Engineer: A histidine sits among the leucines of a helix in our target, a GGDEF domain-containing protein from Micromonosporaceae.

The target sequence is: MSLPLIMIATASVAFTLGGLTMWPFIRRLRNHLTDAIWQLEHDPVTGMLNRAGLIAAHATLAEADNAGPIIVALIDLDDFKPVNDTHGHDRGDEILVAVGDRIRDIAALHGGTAGRLAGDEYAALLPVRTHDLARIADTFVALISQPVELTADGKPITVTVTASVGLALAEATDPFEEVALRRADIAMYHAKHHGRNRHAVYEPGMAMPTADSRRGPRLRDRQLNDEAMA

The starting minibinder, 79 residues in three helices, is: SLKEFIKEQVKILKEKYEKIDKHMPEKTKEEEKDQYEPLGEVIKEAEEIADTLPEEEFLIKASAIAGAHFAKMFLLNLQ

This is the structural model for those sequences.
């Protein structure tokens, strides 16, 4: 092969190798920016909107020219900490994903969106298509309580969790956390403190129960201690 | 171009962050400070990178210069 041809071939190969070494860096930068945009508004465990994502979704509704009433649901899983204690965090995360999928699907059926606010707490943001909030809330309660099928150590297991659900109407232009979520929170707290595994719908005049209306020490634990001392 | 794509992604990220920051209550920002505050720093860093990112032509020239250097070393080793 002549010297000029060797030089052309070498230059072509070297130029290609230079370009190929830059491509992984470029692709990494693009992926990091895309991931950062997604992670700003999404919960990494469930893939649902996070608190920031729900705030942004509400802001979009509030800024619309035809802003109107909305339904806000606040959902708290009953006694989820013992589930983590019994099955470990990995199984707990699988339950959070499964329950989250149900909540997101219910919200989507009503034309809305849903997110995970913290640990075992979710919220949904729905347009008003019906004023039968109790039926919507019952759907959340019923479907969340369905068994979750998991695999532990290669064996199938079934775990059931329930939820306390609060629903409220608000205007999209109402402050999201201070009014809309607050109303749903009052209803949810009512459901939680009147037996759990149920819903409540916010009504004007409904109040947050005070800390001193909370149940006292667990009666089972008290009875066991009394028996031991007798 | 690559530079324009990156600038657009930074703009999108900044607009979303600013919308959330505007509507997030101060109490919530403090409660989620460990998660939220680092995102603000990521945006600032990404803007700086976008402003300094070489034009597509510069990347092509840099590849050509690297290629020429490899060609020179290869030919010297053949002799």
């Amino acid at each position: 092969m002549s010297l000029p041809l060797i030089m052309i071939a070498t230059a072509s190969v070297a130029f290609t190798l230079g370009g190929l070494t830059m491509w992984p860096f470029i692709r990494r930068l693009r992926n990091h920016l895309t991931d950062a945009i997604w992670q700003l508004e999404h919960d990494p465990v469930t893939g649902m909107l996070n608190r920031a994502g729900l705030i942004a979704a509400h802001a979009t509704l509030a800024e619309a020219d035809n802003a109107g009433p909305i339904i806000v649901a606040l959902i708290d899983l009953d006694d989820f900490k013992p589930v983590n204690d019994t099955h470990g965090h990995d199984r707990g995360d699988e339950i959070l994903v499964a329950v989250g999928d149900r909540i997101r699907d219910i919200a989507a059926l009503h034309g809305g969106t849903a997110g995970r606010l913290a640990g075992d707490e979710y919220a949904a943001l729905l347009p008003v298509r019906t004023h039968d909030l109790a039926r919507i809330a019952d759907t959340f309660v019923a479907l969340i309580s369905q068994p979750v099928e998991l695999t532990a150590d290669g064996k199938p297991i079934t775990v059931t969790v329930t939820a306390s659900v609060g629903l409220a109407l608000a205007e999209a232009t109402d402050p999201f956390e201070e009014v809309a979520l607050r109303r749903a929170d009052i209803a949810m707290y009512h459901a939680k403190h009147h037996g759990r595994n149920r819903h409540a719908v916010y009504e004007p005049g409904m109040a947050m129960p005070t800390a001193d209306s909370r149940r006292g020490p667990r009666l089972r634990d008290r009875q066991l201690n009394d028996e031991a001392m007798a | 171009s690559l530079k324009e794509f990156i600038k657009e992604q930074v703009k999108i990220l900044k607009e979303k962050y600013e919308k959330i920051d505007k509507h997030m209550p101060e109490k919530t920002k403090e409660e989620e400070k460990d998660q939220y505050e680092p995102l603000g720093e990521v945006i600032k860093e990404a803007e700086e990178i976008a402003d300094t990112l070489p034009e597509e032509e510069f990347l092509i020239k840099a590849s050509a210069i690297a290629g020429a250097h490899f060609a020179k070393m290869f030919l010297l080793n053949l002799q």

Analyst: Every structure and outcome here is computed, not measured. Each mutant is compared with the parent sequence, meaning the best design so far. The starting design has no reliable placement on the target.

Engineer: True or false: changing binder Phe70 to Ala would favor predicted binding.

Analyst: False; predicted binding is about the same. The replacement removes an aromatic ring from the third helix, but neither version docks convincingly, so no contacts can be compared. The parent sequence stays.

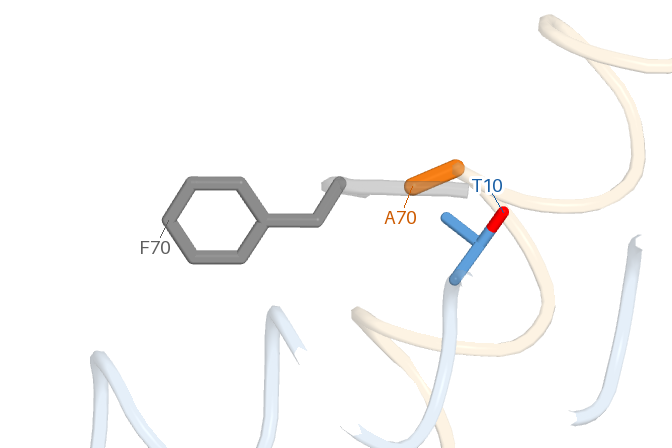
Binder Phe70 to Ala near target Thr10, with the old binder overlaid on the new pose, the old side chain gray, the new one orange and target residues blue. In every panel, a dashed line is a polar contact in that particular model; the text goes by what most predictions agree on, which may be fewer bonds.

Engineer: What is your verdict on binder Tyr17 to Glu with Gln35 to Met: help, hindrance or neither?

Analyst: A predicted hindrance, so both are dropped. The first helix trades a ring for a negative charge, and the second loses a polar amide. Without a dependable pose or separate mutants, neither replacement can be blamed.

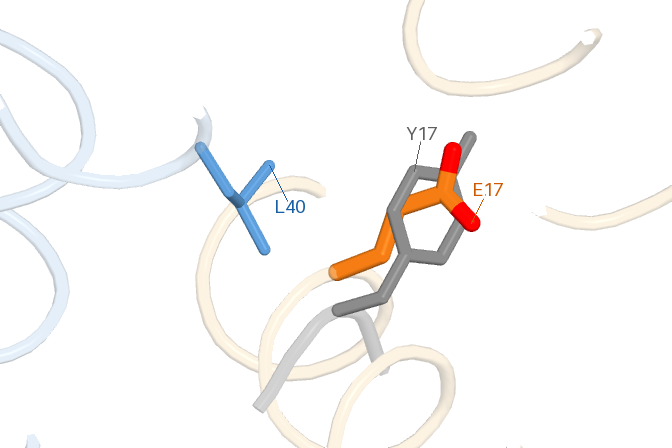
Binder Tyr17 to Glu, with target Leu40.

Engineer: Is binding expected to be impaired by binder Gln9 to Tyr?

Analyst: Yes, impaired in the prediction, so glutamine stays. Tyrosine puts a bulky, rigid ring on the first helix, though the placement is too uncertain to say what it meets.

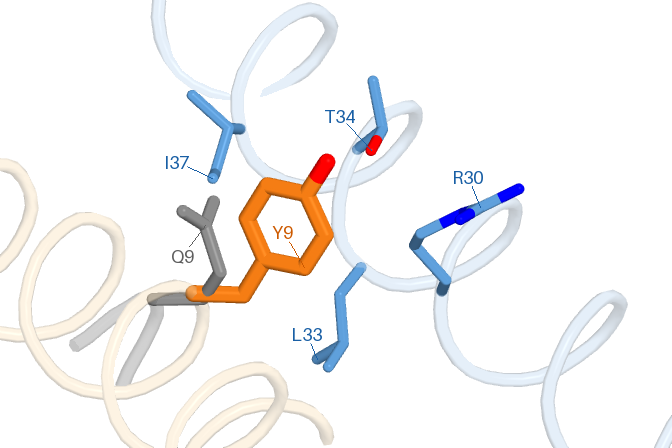
Binder Gln9 to Tyr, with target Arg30, Leu33, Thr34 and Ile37.

Engineer: True or false: binder Thr28 to Ser would improve modelled binding.

Analyst: False; modelled binding weakens, and threonine stays. Serine keeps the hydroxyl at this second-helix position and loses a methyl group. No trustworthy contacts explain the decline.

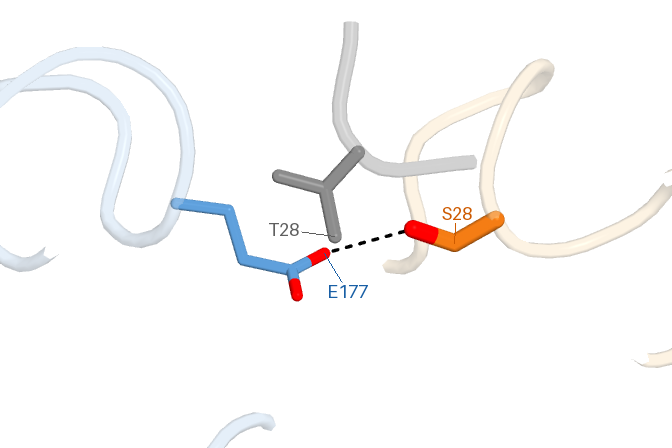
Binder Thr28 to Ser near target Glu177, with the old binder overlaid on the new pose.

Engineer: Does binder Ala71 to Leu help, hinder or do neither?

Analyst: Neither, really, in the prediction. Leucine adds hydrophobic bulk to the third helix, yet the binder still finds no definite seat. It is not kept.

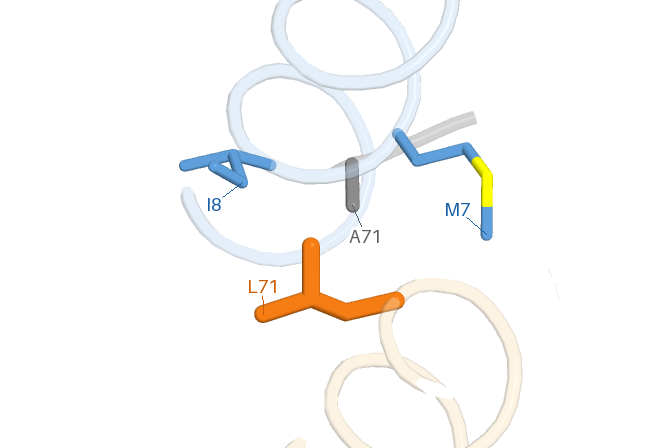
Binder Ala71 to Leu near target Met7 and Ile8, with the old binder superimposed on the new pose.

Engineer: Does predicted binding suffer from binder Lys19 to Ser with Phe74 to Asn?

Analyst: Yes, it is predicted to suffer, and both are discarded. The first helix loses a positive charge and the third a hydrophobic ring. With the docking unresolved, the cause remains open.

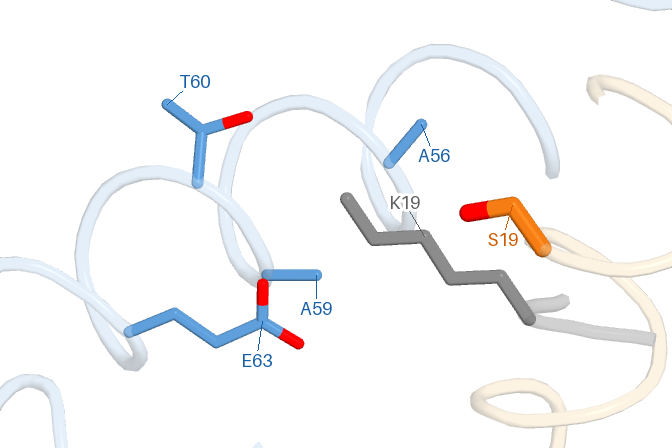
Binder Lys19 to Ser, with target Ala56, Ala59, Thr60 and Glu63.

Engineer: True or false: binder Leu78 to Phe would favor computed binding.

Analyst: False; computed binding is essentially unaffected, so leucine remains. One hydrophobic side chain replaces another at the end of the third helix, and the placement stays uncertain.

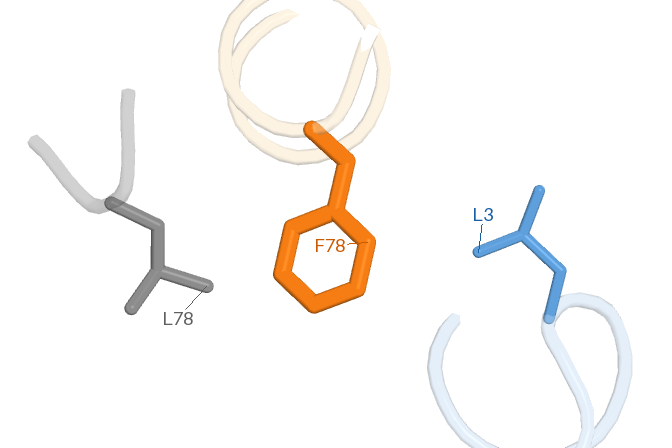
Binder Leu78 to Phe near target Leu3, with the old binder overlaid on the new pose.

Engineer: Your verdict on binder Glu32 to Phe?

Analyst: A hindrance to predicted binding, so glutamate stays. An oily ring replaces a charge on the second helix, but neither version has a pose firm enough to show why that matters.

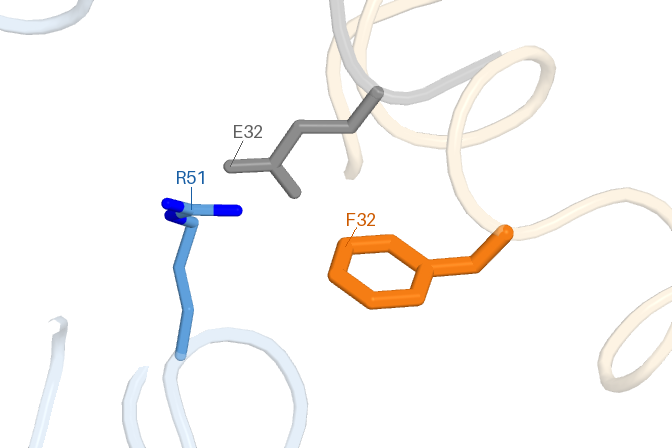
Binder Glu32 to Phe near target Arg51, with the old binder superimposed on the new pose.

Engineer: Is modelled binding impaired by binder Leu13 to Val with Ser63 to Thr?

Analyst: Yes, modelled binding is impaired, and neither is kept. These replacements put beta-branched side chains into the first and third helices. Such residues often suit helices poorly, but there are no dependable contacts to explain this result.

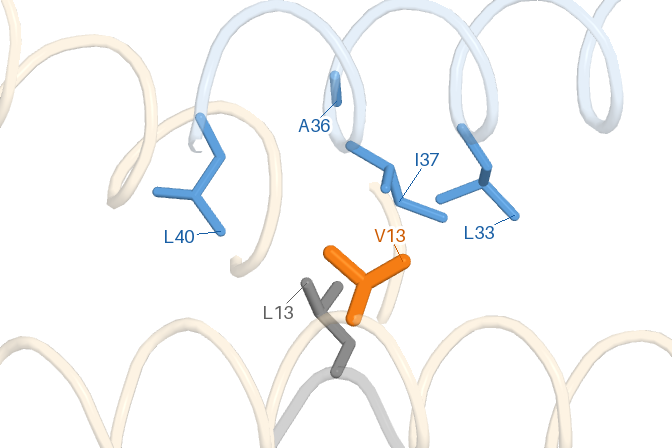
Binder Leu13 to Val, with target Leu33, Ala36, Ile37 and Leu40.

Engineer: True or false: binder Met24 to Tyr would strengthen predicted binding.

Analyst: False; it is predicted to weaken it, so methionine stays. A stiff ring replaces a flexible side chain in the loop after the first helix. The uncertain docking offers no explanation.

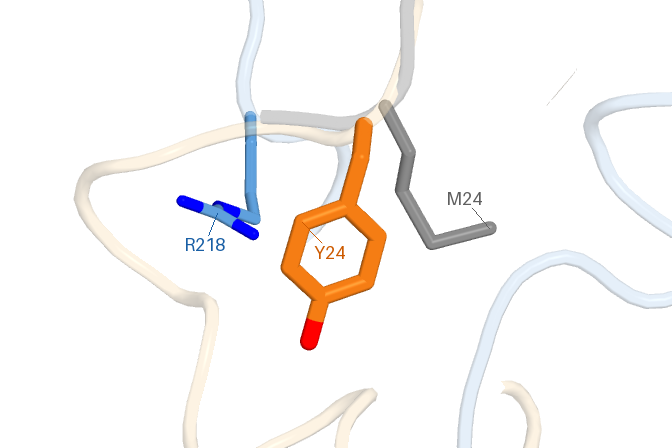
Binder Met24 to Tyr near target Arg218, with the old binder overlaid on the new pose.

Engineer: Binder Lys16 to Phe with Ile20 to Met: help, hindrance or neither?

Analyst: A predicted hindrance, and the parent sequence stands. The replacements lie about a turn apart on the first helix, removing a charge and a branched side chain. No settled pose separates their effects.

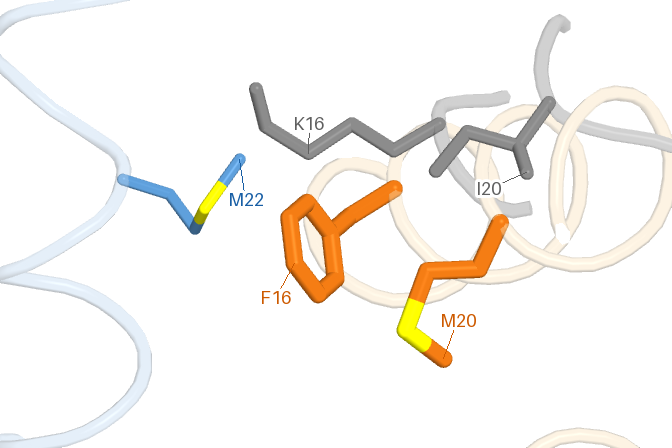
Binder Lys16 to Phe and Ile20 to Met near target Met22, with the old binder overlaid on the new pose.

Engineer: Is binding expected to be impaired by binder Leu39 to Phe?

Analyst: Not at all; predicted binding is greatly enhanced. The binder now has a well-defined pose, with Phe39 on its second helix resting against target Ala36, Gln39 and Leu40. The small alanine probably leaves a hollow that a broad ring fills better than leucine can. This mutant becomes the parent sequence.

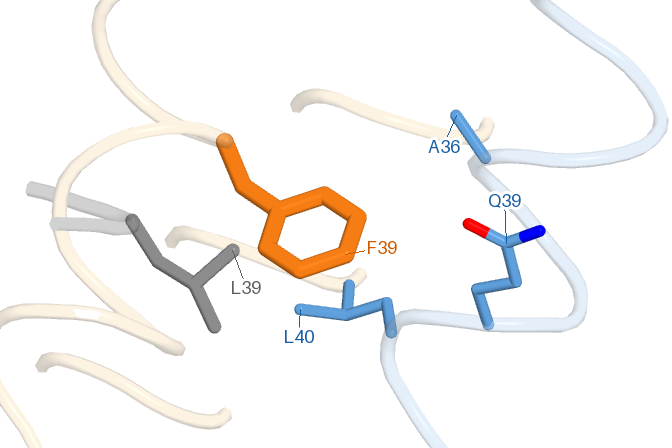
Binder Leu39 to Phe, with target Ala36, Gln39 and Leu40.

Engineer: True or false: on this parent sequence, binder Lys19 to Ser alone would favor predicted binding.

Analyst: False; it disfavors predicted binding. From the first helix, lysine lies against target Ala59 and hydrogen-bonds to target Thr60. Serine holds no lasting contact, probably because it is too short, and binder Ile20 also loses its packing against target Glu41. Lysine stays.

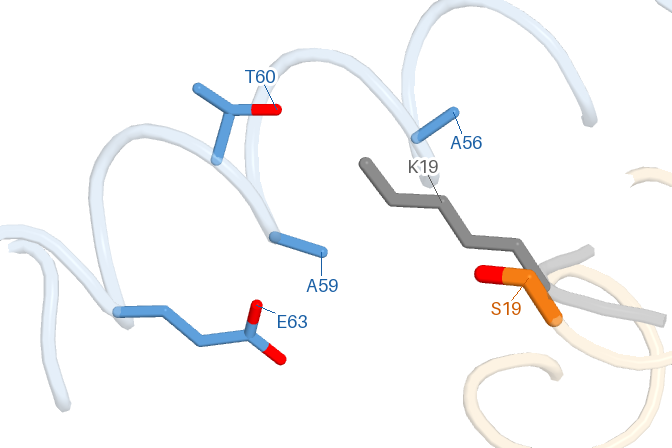
Binder Lys19 to Ser, with target Ala56, Ala59, Thr60 and Glu63.

Engineer: What is your verdict on binder Phe5 to Glu?

Analyst: A help to predicted binding. On the first helix, phenylalanine leans on target Arg30, whereas glutamate forms a salt bridge with it. Binder Leu2 and Gln9 also gain packing against that arginine, and Gln9 gains a hydrogen bond to target Thr34. An opposite charge seems to suit the arginine better than a ring does. Glu5 joins the parent sequence.

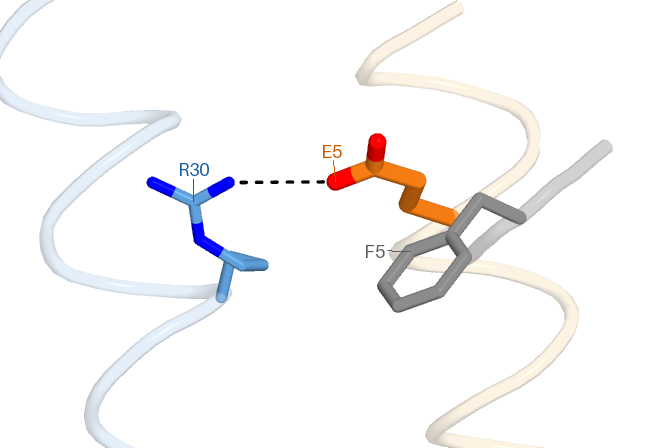
Binder Phe5 to Glu, with target Arg30.

Engineer: Is computed binding impaired by binder Gln9 to Leu with Ala46 to Leu?

Analyst: No, computed binding is enhanced, and both are carried forward. Binder Gln9 packs against target Arg30, Leu33 and Ile37, hydrogen-bonding to Thr34 and the Arg30 backbone. Leucine keeps only the contacts with target Leu33 and Ile37. Binder position 46, on the second helix, just grazes target Leu33 either way.

The pose also shifts. Binder Ala62 and Phe70 now meet target Leu29 and His32 respectively, while binder Leu2 and Ile6 leave target Arg30, and Ile6 also leaves target Ile26. A better hydrophobic match may outweigh the lost hydrogen bonds, but neither replacement can take the credit alone.

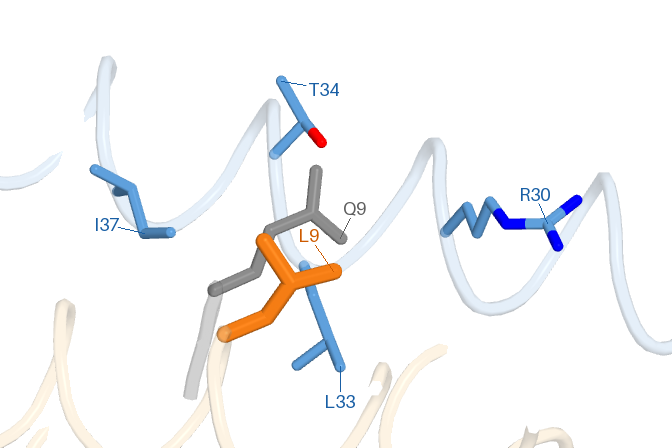
Binder Gln9 to Leu, with target Arg30, Leu33, Thr34 and Ile37.

Engineer: True or false: binder Tyr17 to Phe with Ile20 to Met would improve modelled binding.

Analyst: False; modelled binding declines, so both are dropped. Either ring at binder position 17 rests on target Leu40. Binder Ile20 touches target Leu40, Glu41 and Ala52, while methionine keeps only Ala52. Binder Met24 gains contact with target Arg51, but binder Lys19 loses its hydrogen bond to target Thr60. Looser packing along the first helix is a plausible cause, though the missing tyrosine hydroxyl could also matter.

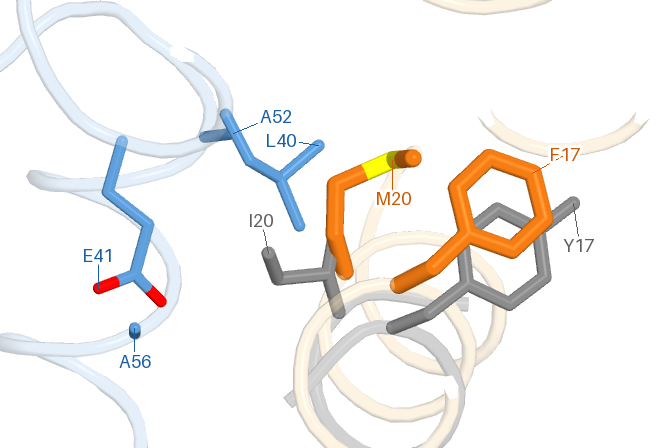
Binder Tyr17 to Phe and Ile20 to Met, with target Leu40, Glu41, Ala52 and Ala56.

Engineer: Is binder Ala66 to Ser a help, a hindrance or neither?

Analyst: Neither, really, for predicted binding. This third-helix alanine brushes target Leu29, His32 and Leu33, while serine packs against that histidine and hydrogen-bonds to it. The bond may only repay the cost of taking a hydroxyl out of water. Alanine stays.

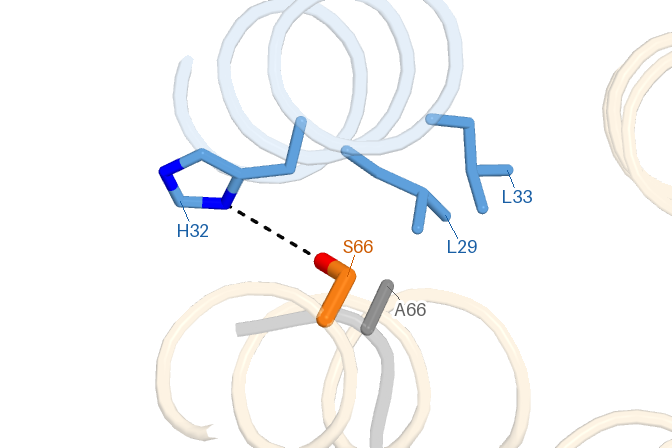
Binder Ala66 to Ser, with target Leu29, His32 and Leu33.

Engineer: Is predicted binding impaired by binder Glu32 to Ile?

Analyst: No, predicted binding is preserved. Glutamate packs against target Arg51 and forms a salt bridge with it, while isoleucine only skims target Arg51 and Gln223. However, binder Glu31 takes over the salt bridge, binder Thr28 meets the same arginine, and binder Leu13 reaches target Leu40. These gains probably compensate. The parent sequence is unchanged.

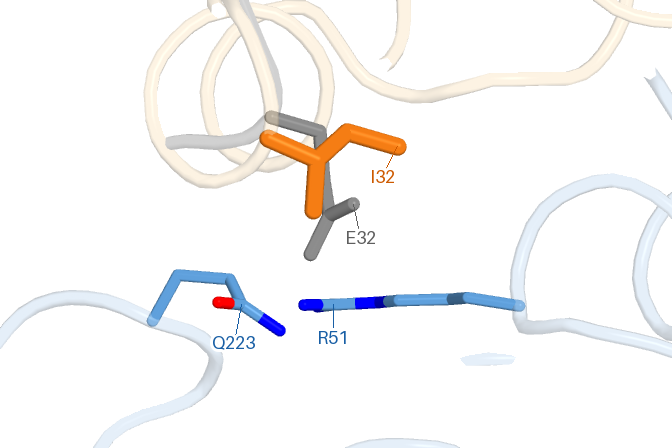
Binder Glu32 to Ile, with target Arg51 and Gln223.

Engineer: Which design ranks best overall?

Analyst: The one carrying binder Leu39 to Phe, Phe5 to Glu, Gln9 to Leu and Ala46 to Leu. It ranks far above the start, with a confidently predicted interface.

Its sequence is: SLKEEIKELVKILKEKYEKIDKHMPEKTKEEEKDQYEPFGEVIKELEEIADTLPEEEFLIKASAIAGAHFAKMFLLNLQ

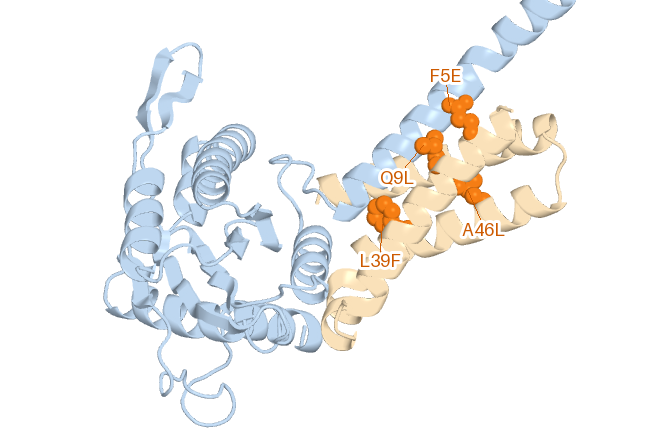
The whole final complex, with the target pale blue, the binder pale orange and side chains that differ from the start as orange spheres.

Engineer: What does this target want from a binder?

Analyst: Above all, the predictions favor phenylalanine at binder position 39, against target Ala36, Gln39 and Leu40. Nearby, binder Ile6, Leu9, Ile12, Leu13, Tyr17 and Ile20 cover the hydrophobic stripe running through target Leu29, Leu33, Ile37 and Leu40. Leucines at binder positions 9 and 46 are supported only as a pair.

Around that stripe, they favor matched polar partners: an acid at binder position 5 for target Arg30, and a long hydrogen-bond donor, lysine, at 19 for target Thr60. Binder Lys16 and Glu32 pair with target Glu41 and Arg51 respectively, although a neighboring acid appears able to stand in for Glu32. An extra hydrogen bond to target His32 brings no clear predicted gain.

The predictions disfavor shortening binder Lys19 to serine, and both pairs of replacements that include Ile20 to Met. Tyrosine at binder position 9 or 24 and phenylalanine at 32 also fare worse, but those are weaker warnings, since they come without a reliable pose.